The target is a DinB family protein from Actinomycetota.

Target sequence: MDRDALLGREDEAWSAFVDAFAGLPDDRREVEGVVPGWSVKDLVWHCGYWADYVGDVLERISAGQPEPPDQDWEALNTMVAEDGKRLPWDEVIVAAERGRDRARAALIAMSDVTDAAASEFTDETFDHYEEHTAEIAAFAAAGKG

Starting antibody Fv, numbered sequentially along each chain: VH: QVQLQESGPGLVKPSETLSLTCTVSGFSGGSYKLHWVRQAPGKGLEWLGVIASNLITYYNTPFTSRLTISVDTSKNQFSLKLSSVTAADTAVYYCARGRYFSIKHWGQGTLVTVSS VL: EIVLTQSPDFQSVTPKEKVTITCRASQSIGKYLHWYQQKPDQSPKLLIKHVDIKMSGIPSRFSGSGSGTDFTLTINSLEAEDAATYYCQQSKTNIWTFGQGTKLEIK

The two are predicted to dock like this:
């Protein structure tokens, strides 16, 4: 999949992700249980974090630098989620948009989009957004009364 | 690193319940899908079902009345129960983990034989 | 249910030849089509996701193409180690399916 196709898929998935939570009342954004222990706000923060992370990975590939080392990704997700829980919704959404923008800018700036770069971008942007979009949609439907 | 290990009896009698457990190294809450896939001897891969991060299950249509997939995150385990088995259920059973739309991490598989 | 039909079921091939395996879906699945390789007595291995995105470490001789209902896996210069059974898998819906498999053997 070439750069333009990757960017198009990311934009499409991000728009669907935003649409999934755009209609939620303010008091439902922080209700846990979309997935165990996490709210819509937690998922927006989480998606933004990983988009920002893949921006860093792509920047490193472009610079000929080593990718970040493997780590305990589950422990990292927990620590990141605790940080986002302290922030108000408006700051979470702005940070998520900034992370998205970094991932896109990093892909645009690459002179050669390698298989590794395309795979990482896919995993941490549009596949990630689509998965959580489905979870948020199920949560929103369950709460309609 | 994600690692998956199937465990359970290798022999099950007809009409009984096949029960398997998968231990997932590094399992915790988050954005994972946990799958069971089987392969009868000399045959192709057959997707059985999945439990998603939100604990919703989806089962392949032929199995909706016989299959239960459940997870115990405190033990890093998920399980398969397939009731009312016949010889047609003899297969290698794989547990597997995928993040989104495909399956990257597979267990080694365990053969279950259904025989009197 | 979305049925995936692979062609051929079996092919005996000579090293360095180009091999093409097809997968046809019973309805449109967009780009939610993925390819796996399974060597004898091994677990399946994900080769390619979303039609044409190769997993890390997969040799350059492997490529995928297609969209909608018709998809192709190509091995551009077959190596002896590529003797395996290949499966396509769709994830357009919440009920996933595999194709019946294509077995490649070395002549």
């Amino acid at each position: 999949m070439d750069r333009d196709a990757l960017l198009g898929r990311e934009d499409e998935a991000w728009s669907a992700f935003v649409d999934a939570f755009a209609g939620l009342p303010d008091d439902r954004r922080e209700v846990e249980g979309v997935v165990p222990g996490w709210s819509v706000k937690d998922l927006v923060w989480h998606c933004g974090y990983w988009a920002d992370y893949v921006g860093d990975v792509l920047e490193r590939i472009s610079a000929g630098q080593p990718e970040p080392p493997d780590q305990d990704w589950e422990a990292l997700n927990t620590m990141v989620a605790e940080d986002g829980k302290r922030l108000p919704w408006d700051e979470v959404i702005v940070a998520a948009e900034r992370g998205r923008d970094r991932a896109r800018a990093a892909l645009i700036a690459m002179s050669d989009v390698t298989d590794a770069a395309a795979s990482e971008f896919t995993d941490e942007t549009f596949d990630h957004y689509e998965e959580h979009t489905a979870e948020i949609a199920a949560f929103a439907a369950a709460g309609k009364g | 690193q994600v690692q998956l290990q199937e465990s359970g009896p290798g022999l099950v009698k007809p009409s009984e319940t096949l029960s398997l457990t998968c231990t997932v190294s590094g399992f915790s809450g988050g954005s994972y899908k946990l799958h069971w896939v089987r392969q009868a001897p000399g045959k192709g891969l057959e997707w059985l079902g999945v439990i998603a991060s939100n604990l919703i299950t989806y089962y392949n249509t032929p199995f909706t009345s016989r299959l239960t997939i459940s997870v115990d995150t405190s033990k890093n385990q998920f399980s398969l129960k397939l009731s009312s088995v016949t010889a047609a259920d003899t297969a290698v059973y794989y547990c597997a983990r995928g993040r989104y739309f495909s399956i990257k991490h597979w267990g080694q598989g365990t053969l279950v034989t259904v025989s009197s | 249910e979305i049925v995936l039909t692979q062609s051929p079921d079996f092919q005996s091939v000579t090293p360095k030849e180009k091999v093409t395996i097809t997968c046809r879906a019973s309805q449109s699945i967009g780009k939610y089509l993925h390819w796996y390789q399974q060597k004898p007595d091994q677990s399946p291995k994900l080769l390619i996701k979303h039609v044409d995105i190769k997993m890390s470490g997969i040799p350059s001789r492997f490529s995928g193409s297609g969209s909608g209902t018709d998809f192709t896996l190509t091995i551009n210069s077959l190596e002896a180690e590529d003797a395996a059974t290949y499966y396509c898998q769709q994830s357009k819906t919440n009920i996933w399916t595999f194709g019946q498999g294509t077995k490649l053997e070395i002549k």

All structures and effects on binding described here are computed predictions that have not been tested experimentally.

The first mutant carries light-chain I53F, in CDR-L2, and is predicted to reduce binding. The isoleucine rests against target M1 and T122, and phenylalanine reaches L6 and F126 as well. However, the pose shifts: although new contacts form elsewhere, light-chain Y32 and K49 lose hydrogen bonds to target E130 and S119, respectively. The larger ring seems to fit only by displacing useful interactions.

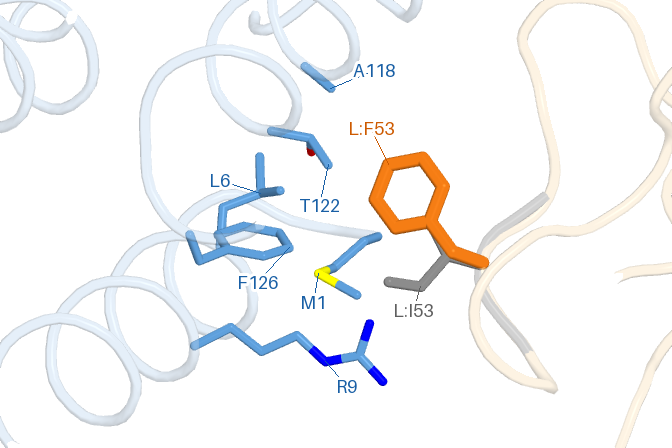
Light-chain I53F near target M1, L6, T122 and F126, with the old binder laid onto the new pose (old side chain gray, new orange, target residues blue). In every panel, a dashed line is a polar contact in that particular model; the description keeps to bonds found in a majority of the models.

Heavy-chain S31F, in CDR-H1, is also built from the starting design and is modelled as the weaker binder. Serine hydrogen-bonds to target H132, whereas phenylalanine can only lie against it. Heavy-chain N54 gains a hydrogen bond to target E135, but heavy-chain L55 leaves target P36. Nonpolar bulk is apparently a poor substitute for the polar contact.

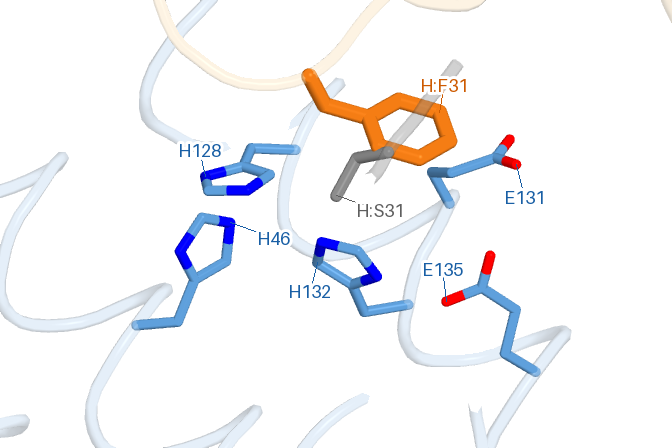
Heavy-chain S31F beside target H46, H128 and H132.

With heavy-chain G30I and R99K, predicted binding is better than that of the starting design. In CDR-H1, isoleucine meets target W38, where glycine had no stable partner. In CDR-H3, lysine preserves the arginine's salt bridge to target E124 and adds contact with D123. Hydrophobic burial and a better fit to the acidic helix may both contribute. This mutant becomes the best design so far.

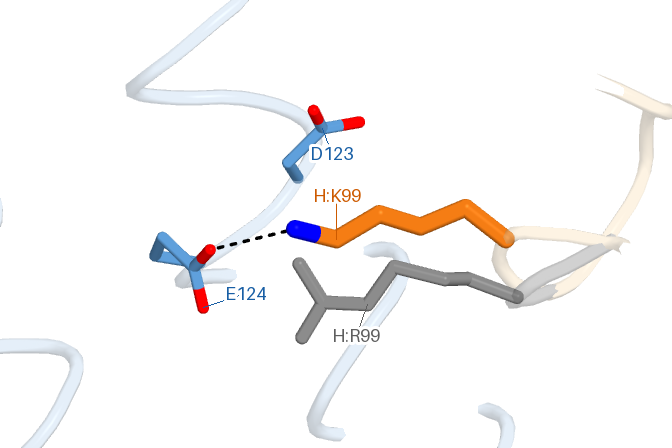
Heavy-chain R99K with target D123 and E124.

Combining heavy-chain Y100H with light-chain H50L and M55Q is expected to weaken the complex greatly. The CDR-H3 tyrosine lies across target D123, D127, H128 and E131. In CDR-L2, the histidine hydrogen-bonds to target D127, which a leucine side chain cannot do, while the methionine only grazes S119. The mutant cannot be placed reliably, so its contacts are unknown.

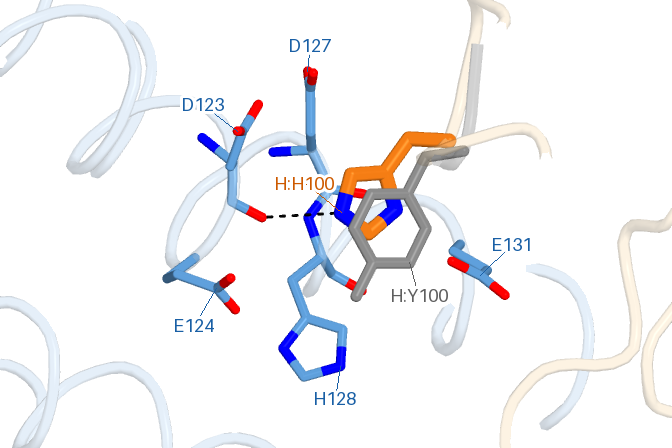
Heavy-chain Y100H among target D123, D127, H128 and E131.

For heavy-chain R97E, at the base of CDR-H3, the computed verdict on binding is strongly unfavorable. Neither residue contacts the target consistently, and the loss of contact between heavy-chain S28 and target E74 hardly explains so large an effect. Charge reversal may disturb the loop or repel the acidic target from a distance.

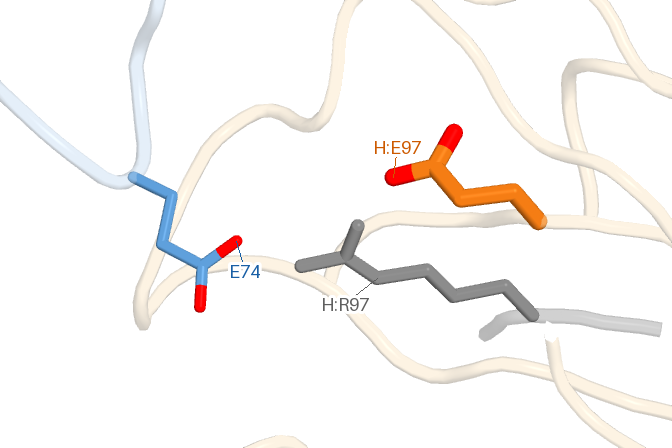
Heavy-chain R97E with target E74.

The heavy-chain S28G mutant has a predicted grip no tighter or looser than before. The CDR-H1 serine sits against target E74, whereas glycine only brushes W73, E74 and N77. The serine's contact therefore appears dispensable, but the mutation is not carried forward.

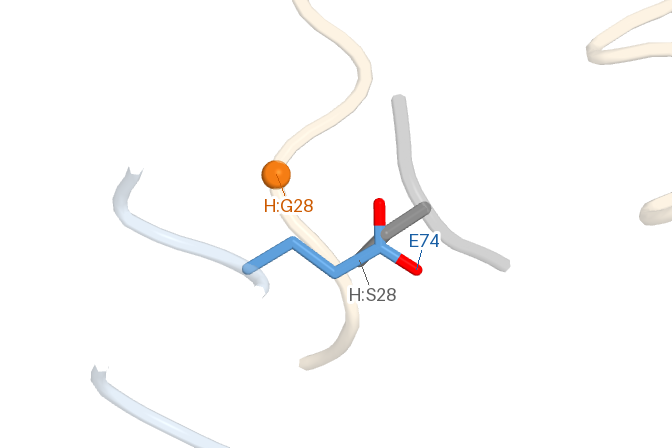
Heavy-chain S28G near target E74, with the old binder laid onto the new pose.

Heavy-chain Y100F with light-chain K49S and H50W is predicted to reduce binding sharply. No reliable pose emerges, leaving only the old contacts as a guide. Light-chain K49, a framework residue, hydrogen-bonds to target S119 and forms a salt bridge with D123, for which serine lacks both reach and charge. Tryptophan may crowd target D127, and phenylalanine removes the tyrosine hydroxyl, but these effects cannot be separated.

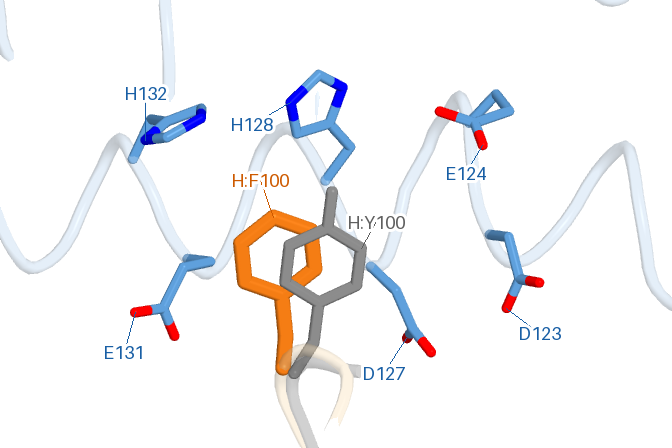
Heavy-chain Y100F near target D123, D127, H128 and E131, with the mutant laid onto the earlier pose.

Built from the best design so far, the mutant with heavy-chain S31H and Y100K is modelled as a much weaker binder. Its placement on the target is uncertain. The serine has no stable contact in this background, so loss of the tyrosine's broad ring is a plausible cause, even though lysine complements the nearby acids in charge. A penalty from the histidine remains possible.

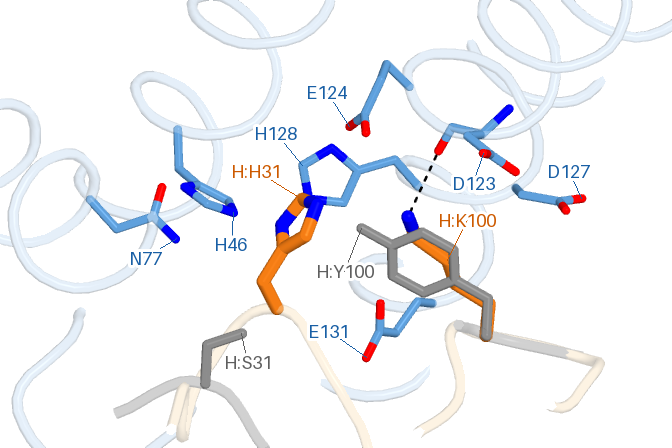
Heavy-chain Y100K and S31H with target H46, D123, D127, H128 and E131.

With heavy-chain I30S and K99N, predicted binding is far worse than that of the best design so far. Serine removes the hydrophobic surface that meets target W38, and asparagine removes the charge that pairs with E124. Although no dependable pose is available, the result suggests that at least one of these interactions matters considerably.

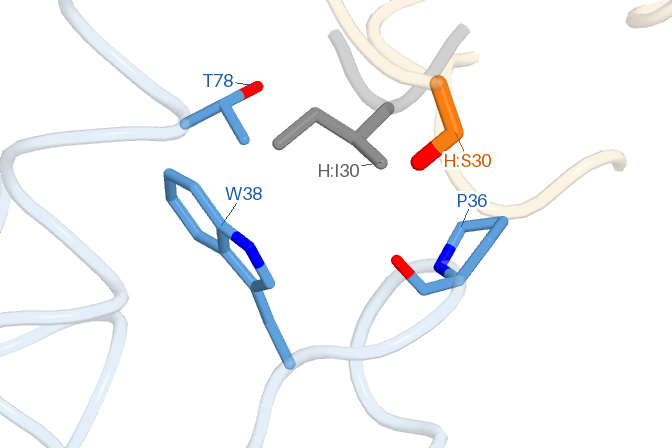
Heavy-chain I30S near target P36, W38 and T78, with the mutant laid onto the earlier pose.

Heavy-chain G26S and S31K, both in CDR-H1, are expected to leave the strength of the complex about unchanged. The first removes a glancing contact with target E74. The lysine reaches target H46 and forms a salt bridge with E124, while heavy-chain K99 loses contact with target D123. Gains and losses may cancel, and neither mutation is retained.

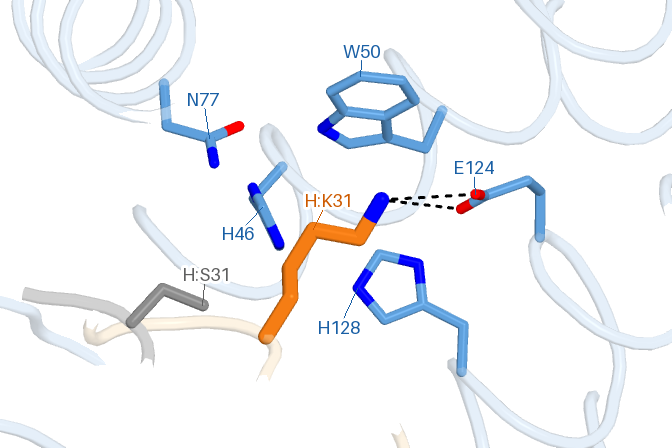
Heavy-chain S31K near target H46, E124 and H128, with the old binder laid onto the new pose.

For heavy-chain L55G, K99G and Y100I together, the computed effect on binding is highly unfavorable. The mutations remove the CDR-H2 leucine resting on target P36, the lysine paired with E124 and the ring spanning D123 to E131. The mutant has no trustworthy pose, but lost packing, lost charge and more flexible loops could all contribute.

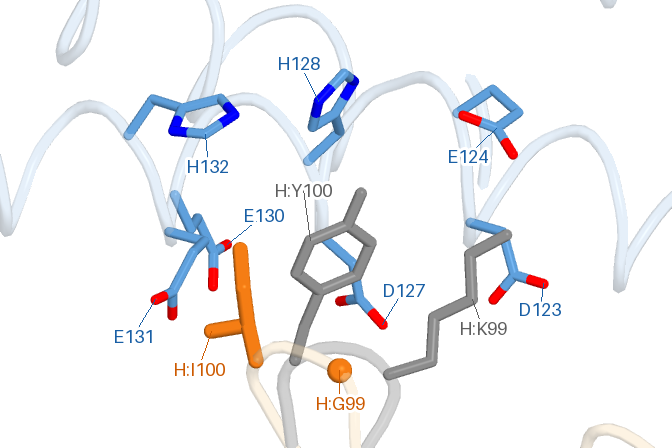
Heavy-chain Y100I and K99G near target D123, E124, D127 and E131, with the mutant laid onto the earlier pose.

Heavy-chain F101Y with light-chain K31D and Y32K gives a much tighter predicted grip. The CDR-H3 tyrosine keeps the ring's contacts with target D127 and E130 and adds a hydrogen bond to E130. In CDR-L1, aspartate replaces a faint contact with target M1 by a salt bridge to R9. These gains apparently outweigh two losses: light-chain K32 only skims target E130, to which its predecessor hydrogen-bonded, and light-chain I53 leaves target T122. All three mutations are carried forward, with their individual contributions unresolved.

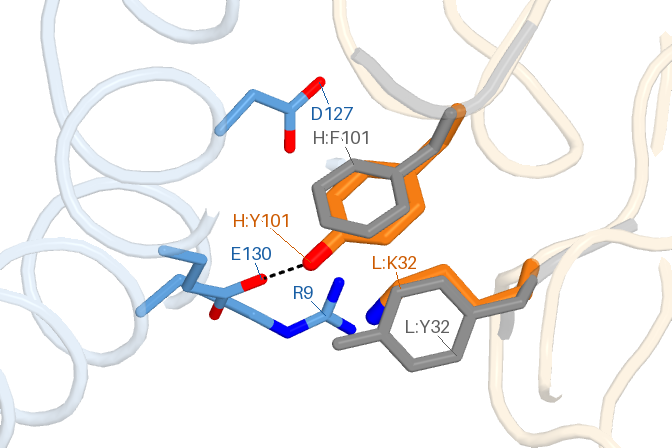
Heavy-chain F101Y and light-chain Y32K with target R9, D127 and E130.

Added to this design, heavy-chain S31D is predicted to enhance binding. Where serine has no stable partner, aspartate hydrogen-bonds to target H46, H128 and H132. Heavy-chain I30 and N54 also gain contacts with target H132 and V35, respectively. A compact carboxylate can accept several hydrogen bonds, which probably suits this histidine cluster better than phenylalanine or lysine does. The mutation is retained.

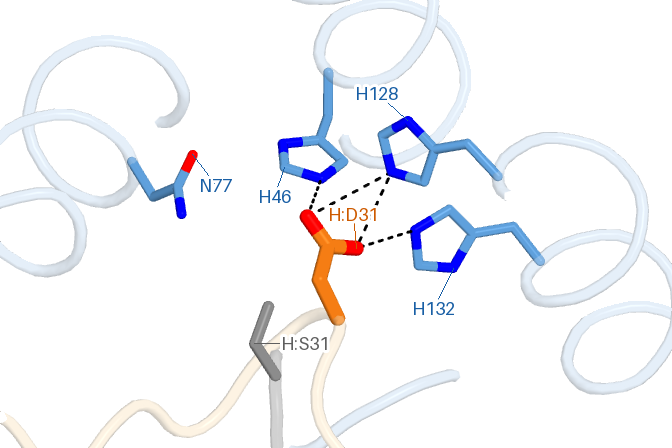
Heavy-chain S31D among target H46, N77, H128 and H132.

Light-chain K54N, built from the best design so far, is modelled as neither a stronger nor a weaker binder. Asparagine keeps this CDR-L2 position against target D115 but gives up the salt bridge. That ion pair seems to add little, perhaps because water competes for both charges. The lysine stays.

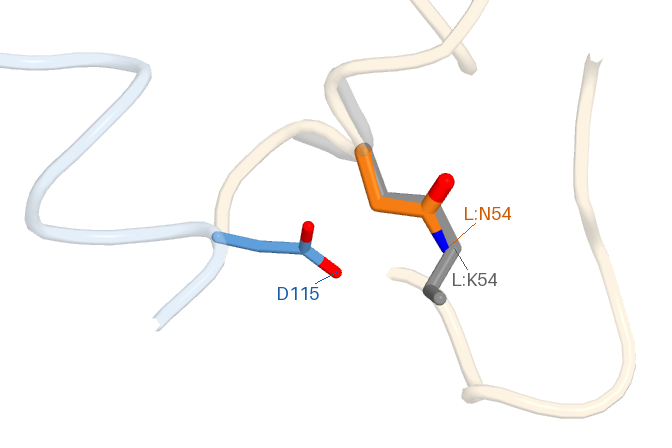
Light-chain K54N beside target D115.

With heavy-chain S53M and light-chain D52G and I53H, predicted binding falls far below that of the best design so far. In CDR-H2, serine's packing against target V35 gives way to marginal methionine contacts with V35 and P36. In CDR-L2, glycine loses the hydrogen bond to the target M1 backbone, and histidine contacts M1 instead of A118 and S119. Heavy-chain I30 and light-chain K49 also lose contacts, suggesting that both chains sit less snugly.

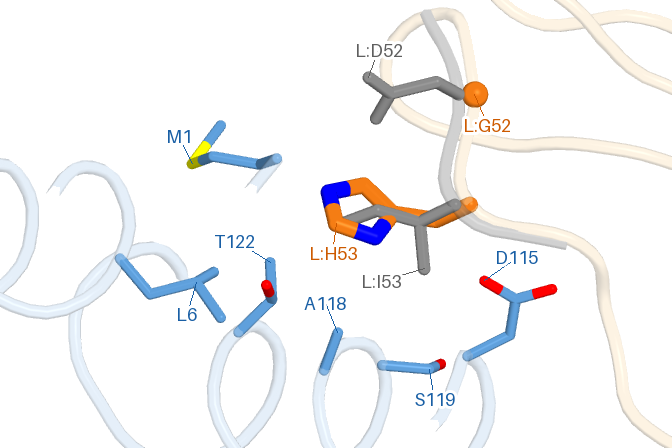
Light-chain I53H and D52G near target M1, A118, S119 and T122.

The best design overall carries heavy-chain G30I, S31D, R99K and F101Y with light-chain K31D and Y32K, and is predicted to bind far better than the starting design.

Its sequence is: VH: QVQLQESGPGLVKPSETLSLTCTVSGFSGIDYKLHWVRQAPGKGLEWLGVIASNLITYYNTPFTSRLTISVDTSKNQFSLKLSSVTAADTAVYYCARGKYYSIKHWGQGTLVTVSS VL: EIVLTQSPDFQSVTPKEKVTITCRASQSIGDKLHWYQQKPDQSPKLLIKHVDIKMSGIPSRFSGSGSGTDFTLTINSLEAEDAATYYCQQSKTNIWTFGQGTKLEIK

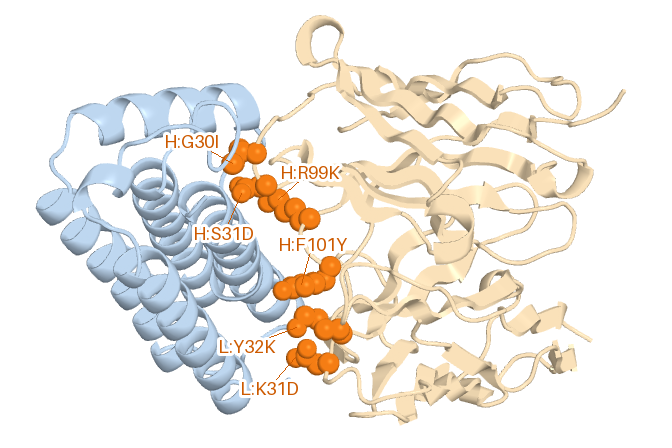
The final complex, with the target pale blue, the binder pale orange and side chains that differ from the start as orange spheres.

Against this target, the predictions favor a hydrophobic residue at heavy-chain position 30, beside target V35 and W38, and aspartate at heavy-chain position 31, facing the three histidines. Along the acidic helix, they favor lysines at heavy-chain positions 33 and 99 and light-chain position 49, tyrosines at heavy-chain positions 100 and 101, and a hydrogen-bond donor at light-chain position 50. Target R9 invites the opposite charge, supplied by light-chain D31. Most of these preferences rest on modelled contacts or combined mutations rather than isolated changes.

Heavy-chain position 28 and light-chain position 54 appear more tolerant. The predictions argue against phenylalanine at heavy-chain position 31 or light-chain position 53, and against reversing the charge of heavy-chain R97. They also favor preserving heavy-chain Y100, since every combination that replaces it is expected to bind far more weakly.